# A minibinder against a bacterial DUF6285 domain-containing protein

Target sequence: MQDRPDSRELLATLGDYLEAELMPALEGPLNYRTRVALNLCRILEREVRLGNSFLLRERQRLCRLLGLGPEDLLPGALQDQVEDLNQQLATDLARDALPAGFETSAWDALMATTRDKLAIVRPGYDRYDAAEETR

Starting binder, 90 residues: MKLTKKEQGPLALYQFAQIESYFDDILDVVKEDGNLTEEDVEEMLEDVKEVVDKILKDNKLYSDKVKKKLKKFYKKYEKKVYELYKSKKN

Here is the predicted structure of the unmutated complex.
Amino acid sequence: MQDRPDSRELLATLGDYLEAELMPALEGPLNYRTRVALNLCRILEREVRLGNSFLLRERQRLCRLLGLGPEDLLPGALQDQVEDLNQQLATDLARDALPAGFETSAWDALMATTRDKLAIVRPGYDRYDAAEETR
Amino acid sequence: MKLTKKEQGPLALYQFAQIESYFDDILDVVKEDGNLTEEDVEEMLEDVKEVVDKILKDNKLYSDKVKKKLKKFYKKYEKKVYELYKSKKN
């Protein structure tokens, strides 16, 4: 039996109401806050749709980076496994001597994960000056 | 848990993109609403400042250098918002 309406349908309906009915009826700061609420609904819909597959991709990238196979994963929920892998990456990156190419590979993996996060929070974002802040 | 300097770079990018989205919405309202007061603009900017302050407080992983740059980023956009507002008022 299929659950209906599911979370994506609920979020789409709320977003459609905010966009079509509430936002045009409001002005000033309340209009602004409604735009923010609409954006949050759209972000949450993308999270429900894409979030799990992006976590699986992140896990795969981290395992390749750290040289781990399925037998090395701690049992538990996908999100907890990814959190543990990121902790291990942070520990490895803190060492004084790193294998050749590891820093570049870590940067590439983290940037791929960041692109996935951007696809959820702000699709189409391509500004480089924000990244310069962290170098 | 504390991320290394290298991990902070990619993680900060999506945060800046998210904050920029809030500012872009303010700019759109300023462009579209001819009846805004200066107090309205201050109210909208304060909403973004609350988000930025929470990020800075809750995200202990950012270095002081990154936090300083985020504050400069906020001030740059705050100025851009006021400049657009004043140009609309003539």

On the target, the site ran from a largely hydrophobic patch (A90, L93, W107, L110, M111), past a loop carrying R122, Y125 and R127, to a helix bearing P29, Y32, R33 and R35. Binder helix 1 spanned these regions, while helix 2 lay against the target's P29, Y32 and R33.

All structures and outcomes here were computed predictions, and binding was never measured. In each trial, a script applied mutations to the running best, which was replaced only when the new design ranked higher.

## Helix 1 along the hydrophobic patch and R122 loop

Trial 1 changed E to M at position 20 and I to V at position 26, and ranked lower than the starting design. Binder E20 had formed a salt bridge with target R122 and a hydrogen bond with Y125, whereas methionine simply rested against Y125. Binder V26 still met target Y32. The lost polar bonds were a plausible cause, although the pose also shifted.

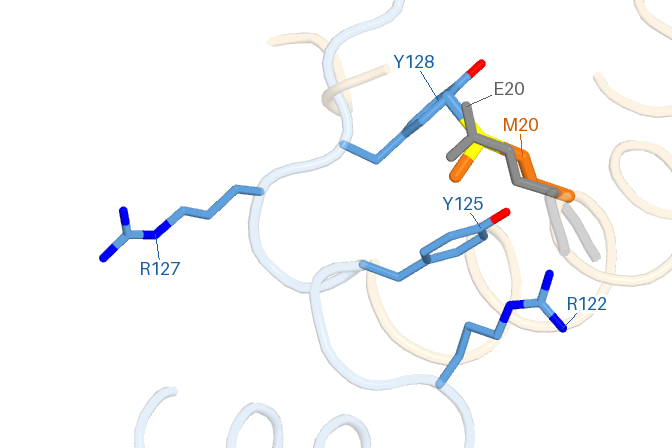
E to M at position 20 near target R122, Y125 and R127, with the old side chain gray, the new one orange and target residues blue. Each close-up shows one of several predicted models, with close polar atoms joined by dashes; only those that persist from model to model count as bonds in the text.

Trial 2 combined E to H at position 7, Q to I at position 18 and S to G at position 21. The set was predicted to be advantageous and became the running best. Binder E7 had hydrogen-bonded to the backbone of target A90; histidine bonded to that of E103 instead and nestled among L93, A106, W107 and L110. Position 18 made no lasting contact, and position 21 largely withdrew from target R122. A ring may have suited the hydrophobic patch better than a carboxylate, but no mutation was tested alone.

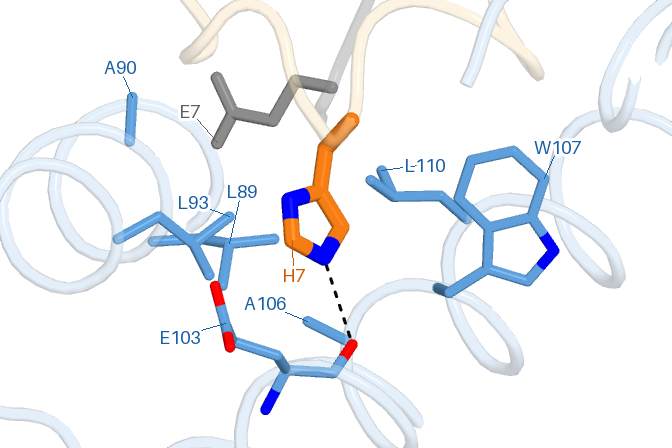
E to H at position 7, among target L93, E103, A106, W107 and L110.

In trial 3, L to I at position 13 and K to E at position 65 were predicted to be tolerated, leaving the running best in place. Isoleucine retained target M111, T114, Y128 and A131 but lost L118, Y125 and R127. Position 65, in helix 3, let go of the target's tail (E133 to R135). Binder E20 gained a salt bridge with target R127, which may have offset these losses.

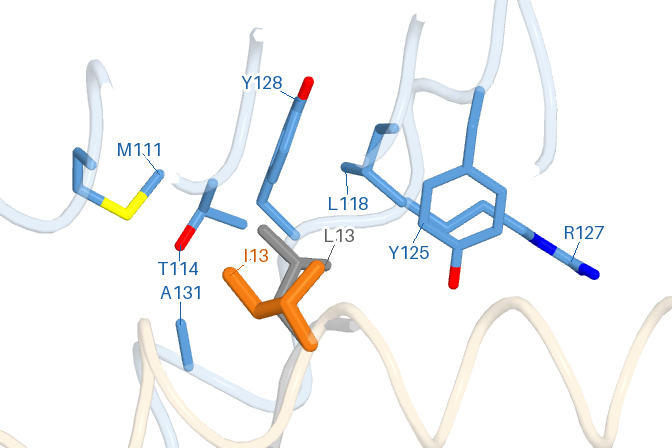
L to I at position 13, with target M111, T114, L118, Y128 and A131.

Trial 4, E to L at position 20 with V to A at position 48, was expected to reduce affinity. Leucine lay against target Y125 but could not hydrogen-bond to it, while position 48 only grazed target Y32 before and after. Together with trial 1, this suggested that a hydrophobic side chain was a poor substitute for binder E20.

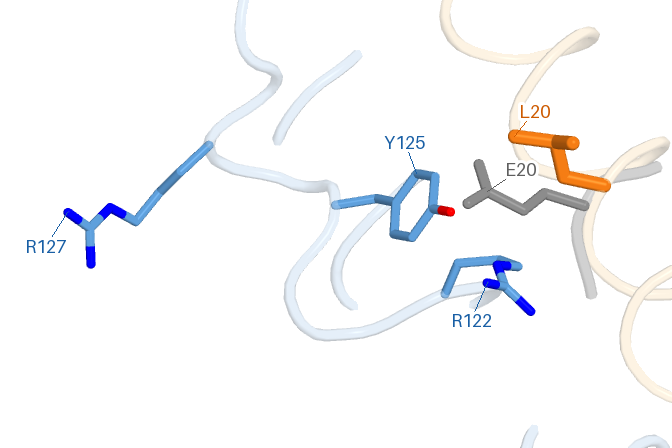
E to L at position 20, beside target R122, Y125 and R127.

## Helix 3, the N-terminal loop and nearby helix 1

Trial 5 paired K to E at position 65 with K to Q at position 76, and the ranking hardly moved. Position 65 again lost its hydrogen bonds to the backbone of the target's tail, and binder Q76 removed a positive charge near target R127. Those bonds appeared dispensable.

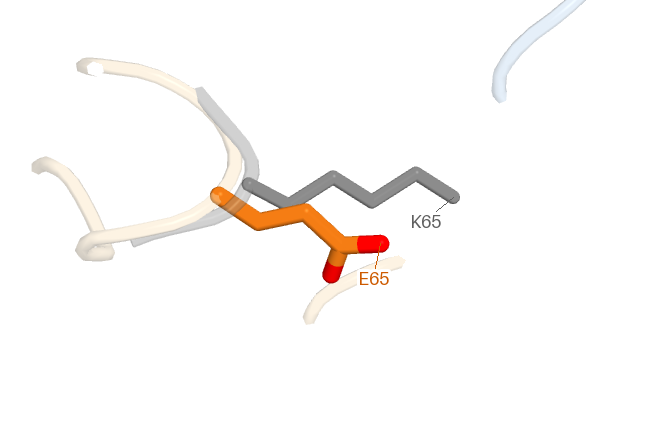
K to E at position 65, with the old binder laid onto the new pose and no target residue near enough to draw.

A to G at position 17 and F to S at position 73 were predicted to be tolerated in trial 6. Glycine gave up side-chain contact with target R122 and Y125 but kept the backbone hydrogen bond to R122, which needed no binder side chain. Binder F73 had only brushed target R127, so it had little contact to lose.

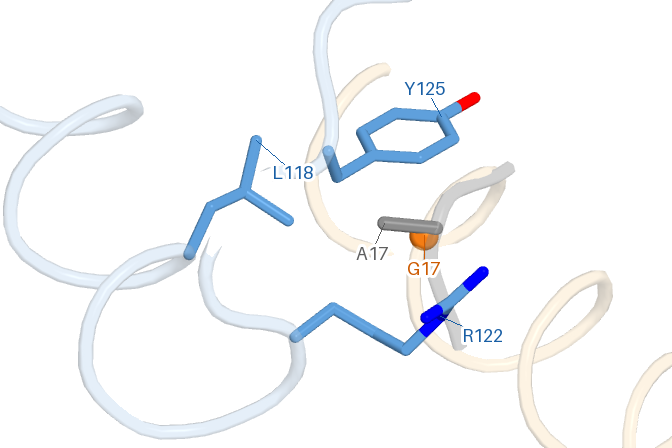
A to G at position 17, near target L118, R122 and Y125.

Trial 7 changed L to W at position 3, T to M at position 4 and K to R at position 6, with little expected effect on affinity. Tryptophan reached target A90, L93 and A94, where leucine had met A90 and L110. Position 4 left target L93, and position 6 lost its salt bridge with E103. The larger ring may have compensated.

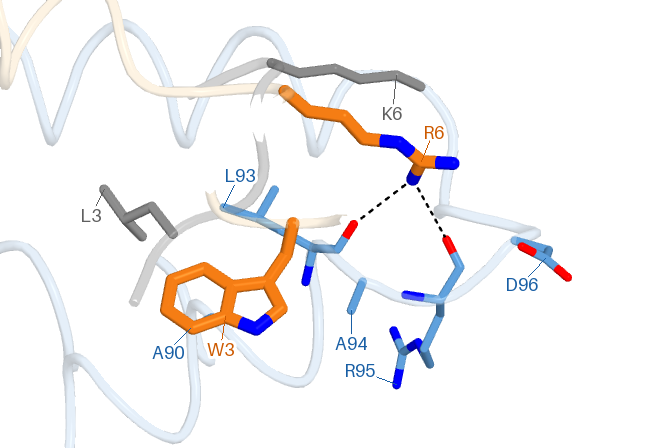
L to W at position 3 and K to R at position 6, with target A90, L93 and A94 and the old binder laid onto the new pose.

Trial 8 brought K to H at position 2, G to S at position 21 and K to R at position 69; it ranked level with the running best. Position 2 stayed peripheral, and arginine preserved the salt bridge to target E133. The restored serine met target R122 and hydrogen-bonded to N39. Its return without evident cost suggested that glycine had not driven the gain in trial 2.

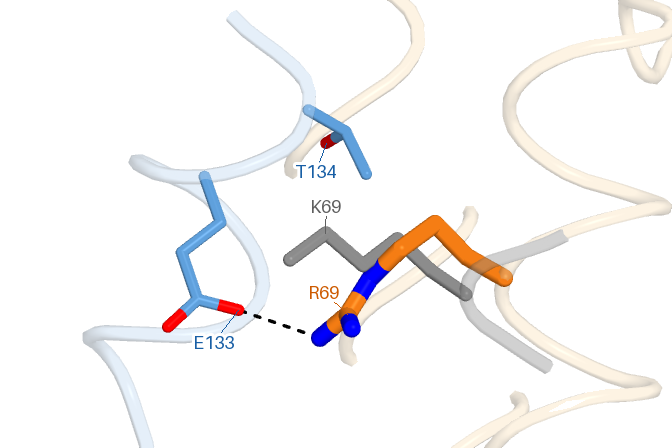
K to R at position 69, beside target E133 and T134.

In trial 9, G to E at position 9 and L to V at position 11 were predicted to boost binding, and both were carried forward. Binder L11 had skimmed target T114, whereas valine settled against L110. Binder E9, like the glycine, made only glancing contacts. A closer hydrophobic fit or a steadier helix without glycine could have helped, but the contacts did not settle the cause.

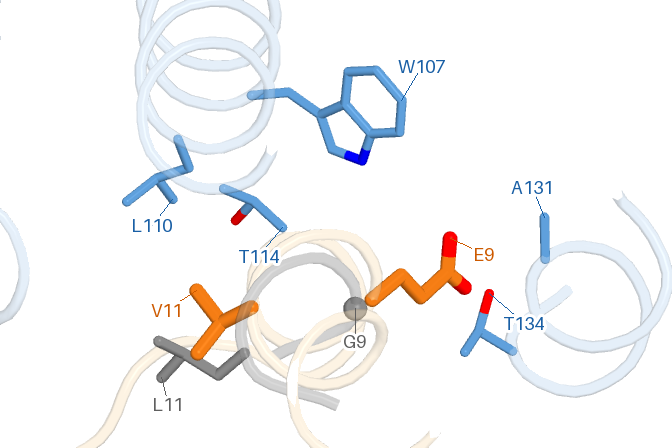
G to E at position 9 and L to V at position 11, with target W107, L110, T114 and T134.

Trial 10 introduced L to T at position 3 and E to R at position 9, a pair predicted to be damaging. Arginine gained a salt bridge with target E133 and a hydrogen bond to the backbone of D129. However, threonine lost leucine's hold on target A90 and L110, and binder T4 came away from L93. The loss of hydrophobic contact may have outweighed the new polar bonds.

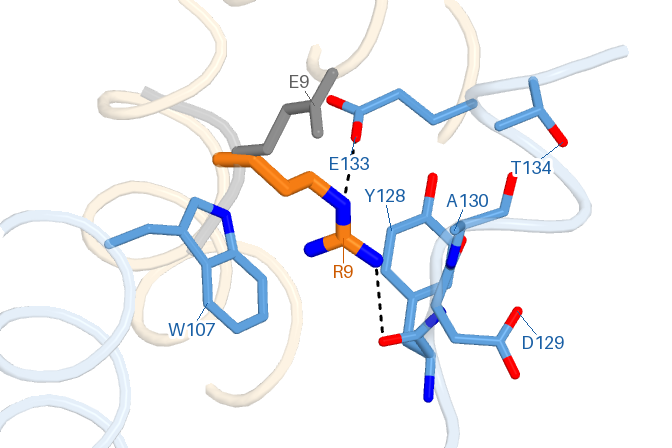
E to R at position 9, near target W107, D129 and E133.

## The middle of the interface and its flanks

Trial 11, I to L at position 18 with D to G at position 47, ranked lower. Either side chain at position 18 touched target V121, but glycine removed the salt bridge from helix 2 to target R33. That loss, perhaps with a more flexible helix, seemed the likelier cause.

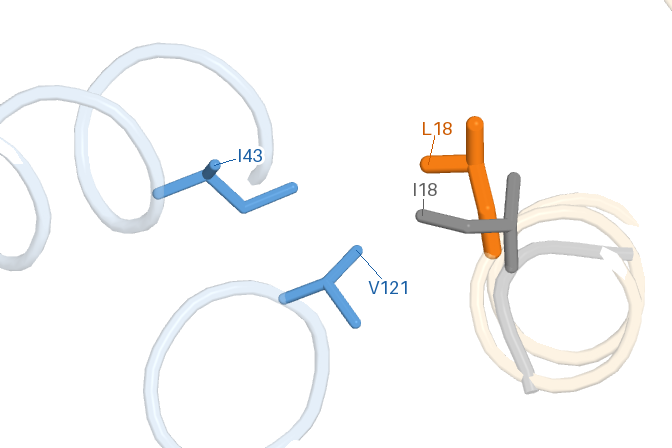
I to L at position 18, with target I43 and V121.

A to Y at position 17 and K to L at position 69 were predicted to diminish binding in trial 12. Tyrosine kept the backbone bond to target R122 and added contact with L118. Leucine lost all of lysine's hydrogen bonds to the target's tail. Either that loss or the bulk at position 17 could have been responsible.

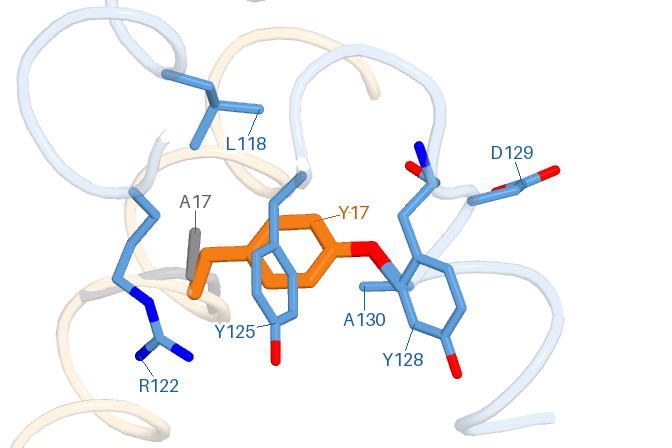
A to Y at position 17, among target L118, R122, Y125 and Y128.

Trial 13 changed M to T at position 1 and F to R at position 73, and ranked about the same. Threonine stayed on target A90 and added a backbone hydrogen bond to Q87. Position 73 traded contact with target E133 for a faint approach to Y125. Neither original side chain appeared essential.

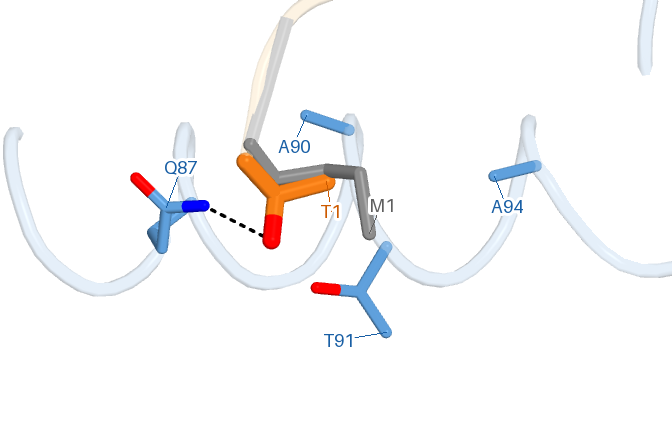
M to T at position 1, near target Q87, A90 and T91.

In trial 14, H to V at position 7 and L to F at position 13 were expected to reduce affinity. Valine retained target L93 and L110 but lost A106, W107 and the bond to the E103 backbone. Phenylalanine exchanged target A130 and A131 for M111, Y125, R127 and Y128. The result fitted a useful role for binder H7, though the larger residue at position 13 may also have hurt.

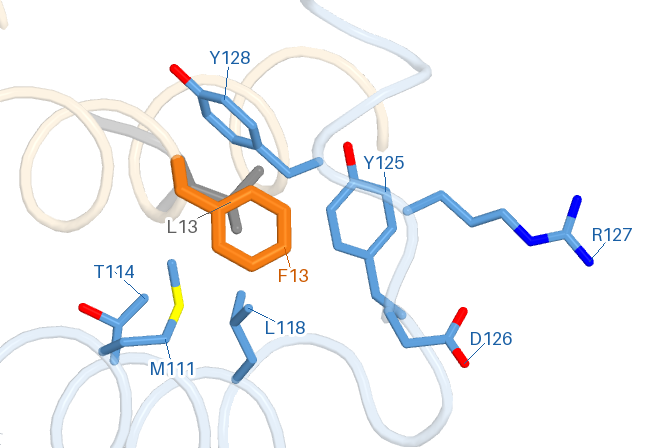
L to F at position 13, with target M111, T114, L118, Y125 and Y128.

Trial 15 combined K to L at position 6, L to F at position 13 and E to G at position 43, and was predicted to be damaging. Binder L6 moved onto target L93, E103 and W107, while binder H7 lost L93 and binder L3 left the patch. Phenylalanine again reached toward target Y125, and glycine erased contacts with P29 and R33, including the salt bridge. Any of these could have contributed: like trial 11, this one removed an acid facing R33, and like trial 14, it enlarged position 13.

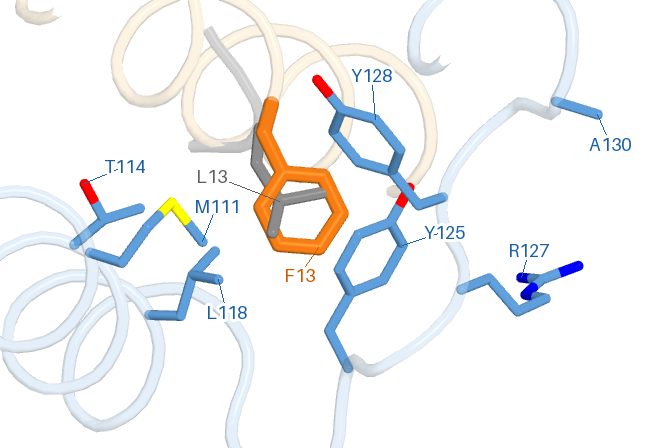
L to F at position 13, among target M111, L118, Y125, R127 and Y128.

Y to H at position 14 and K to S at position 69 left the ranking essentially unchanged in trial 16. Histidine stayed against target K117 and swapped V121 for L118. Serine lost the hydrogen bonds to the target's tail without evident penalty, which made tyrosine at position 17 the stronger suspect in trial 12.

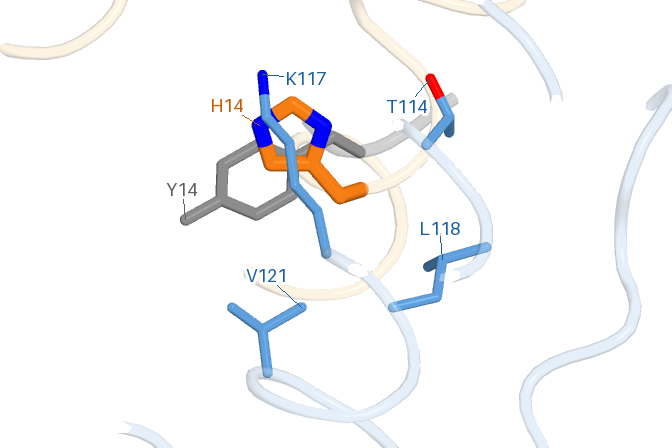
Y to H at position 14, beside target K117, L118 and V121.

## The Y32 helix and the binder's N-terminus

Trial 17 changed Y to H at position 22 and K to T at position 76. The pair was expected to enhance affinity and entered the running best. Binder Y22 had hydrogen-bonded to target Y32 through its backbone; histidine also bonded to Y32 and remained against V36. Position 76 lost only a faint contact with target E133. Elsewhere, binder D28 gained a salt bridge with target R35, and binder V29 and D47 met target G28 and Y32, respectively. Closer seating around this helix may have explained the gain, though neither mutation was isolated.

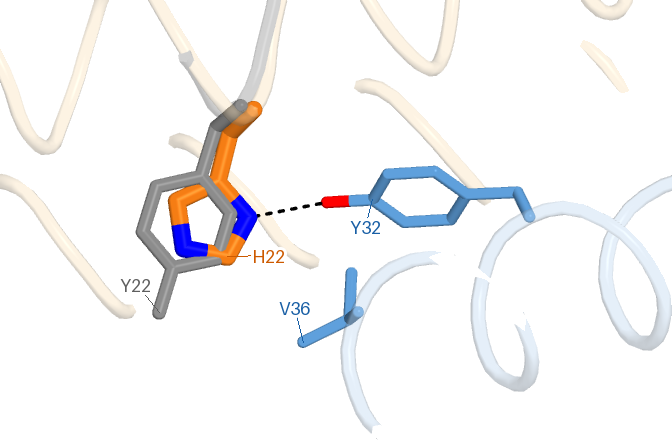
Y to H at position 22, with target Y32 and V36.

In trial 18, M to G at position 1 and Y to Q at position 77 were predicted to be tolerated. Glycine exchanged contact with target A90 for a backbone hydrogen bond to Q87, and position 77 lost only a marginal contact with target R127.

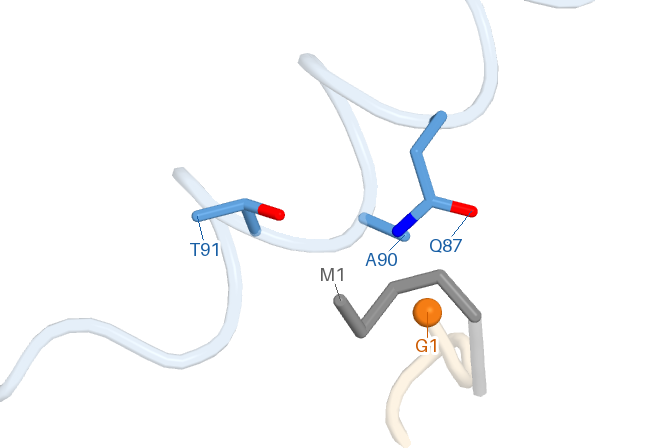
M to G at position 1, near target Q87, A90 and T91.

Trial 19 paired M to G at position 1 with I to V at position 26, and ranked alongside the running best. Glycine behaved as before, and valine maintained contact with target Y32. Its tolerance here pointed further toward the loss of binder E20 as the problem in trial 1.

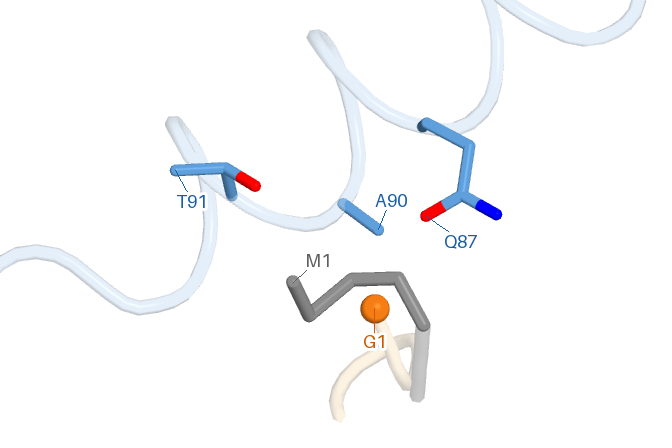
M to G at position 1, beside target Q87, A90 and T91.

## The whole interface

The best design overall came from trial 17 and ranked far higher than the start. It carried H7, I18 and G21 from trial 2, E9 and V11 from trial 9, and H22 and T76 from trial 17.

Final binder: MKLTKKHQEPVALYQFAIIEGHFDDILDVVKEDGNLTEEDVEEMLEDVKEVVDKILKDNKLYSDKVKKKLKKFYKTYEKKVYELYKSKKN

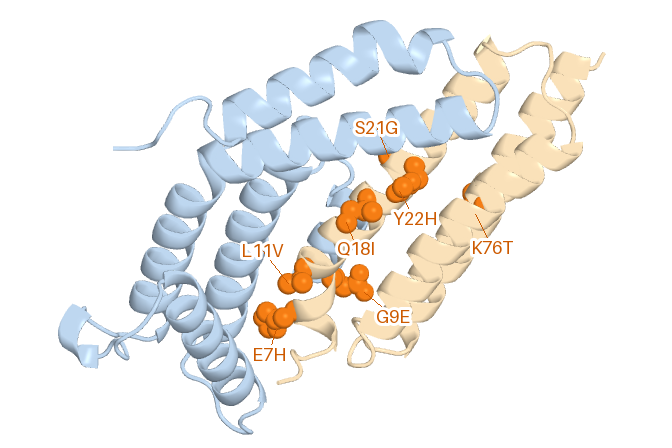
The final complex, with the target pale blue, the binder pale orange and side chains that differ from the start as orange spheres.

Because mutations always came in groups, the preferences at single positions remained inferences. At the target's hydrophobic patch, the predictions favored a sizeable hydrophobic residue at binder position 3, histidine at 7 to reach target W107 and the E103 backbone, and glutamate at 9 together with valine at 11. In the middle, they favored leucine or isoleucine at 13 and a small residue at 17, and accepted either tyrosine or histidine at 14.

Toward the target's arginines, the predictions favored acids on the binder: E20 by Y125 and R127, and E43 and D47 by R33. Binder D24, D28 and E32 also formed modelled salt bridges, but were never varied. Around target Y32, the preferred design had histidine at 22, with either isoleucine or valine serving at 26.

Binder position 1 and the tested positions of helix 3 were comparatively permissive. The changes to avoid, as far as the predictions showed, were a small polar residue at 3, valine at 7, bulky aromatics at 13 or 17, hydrophobic replacements at 20, and glycine in place of the helix 2 acids.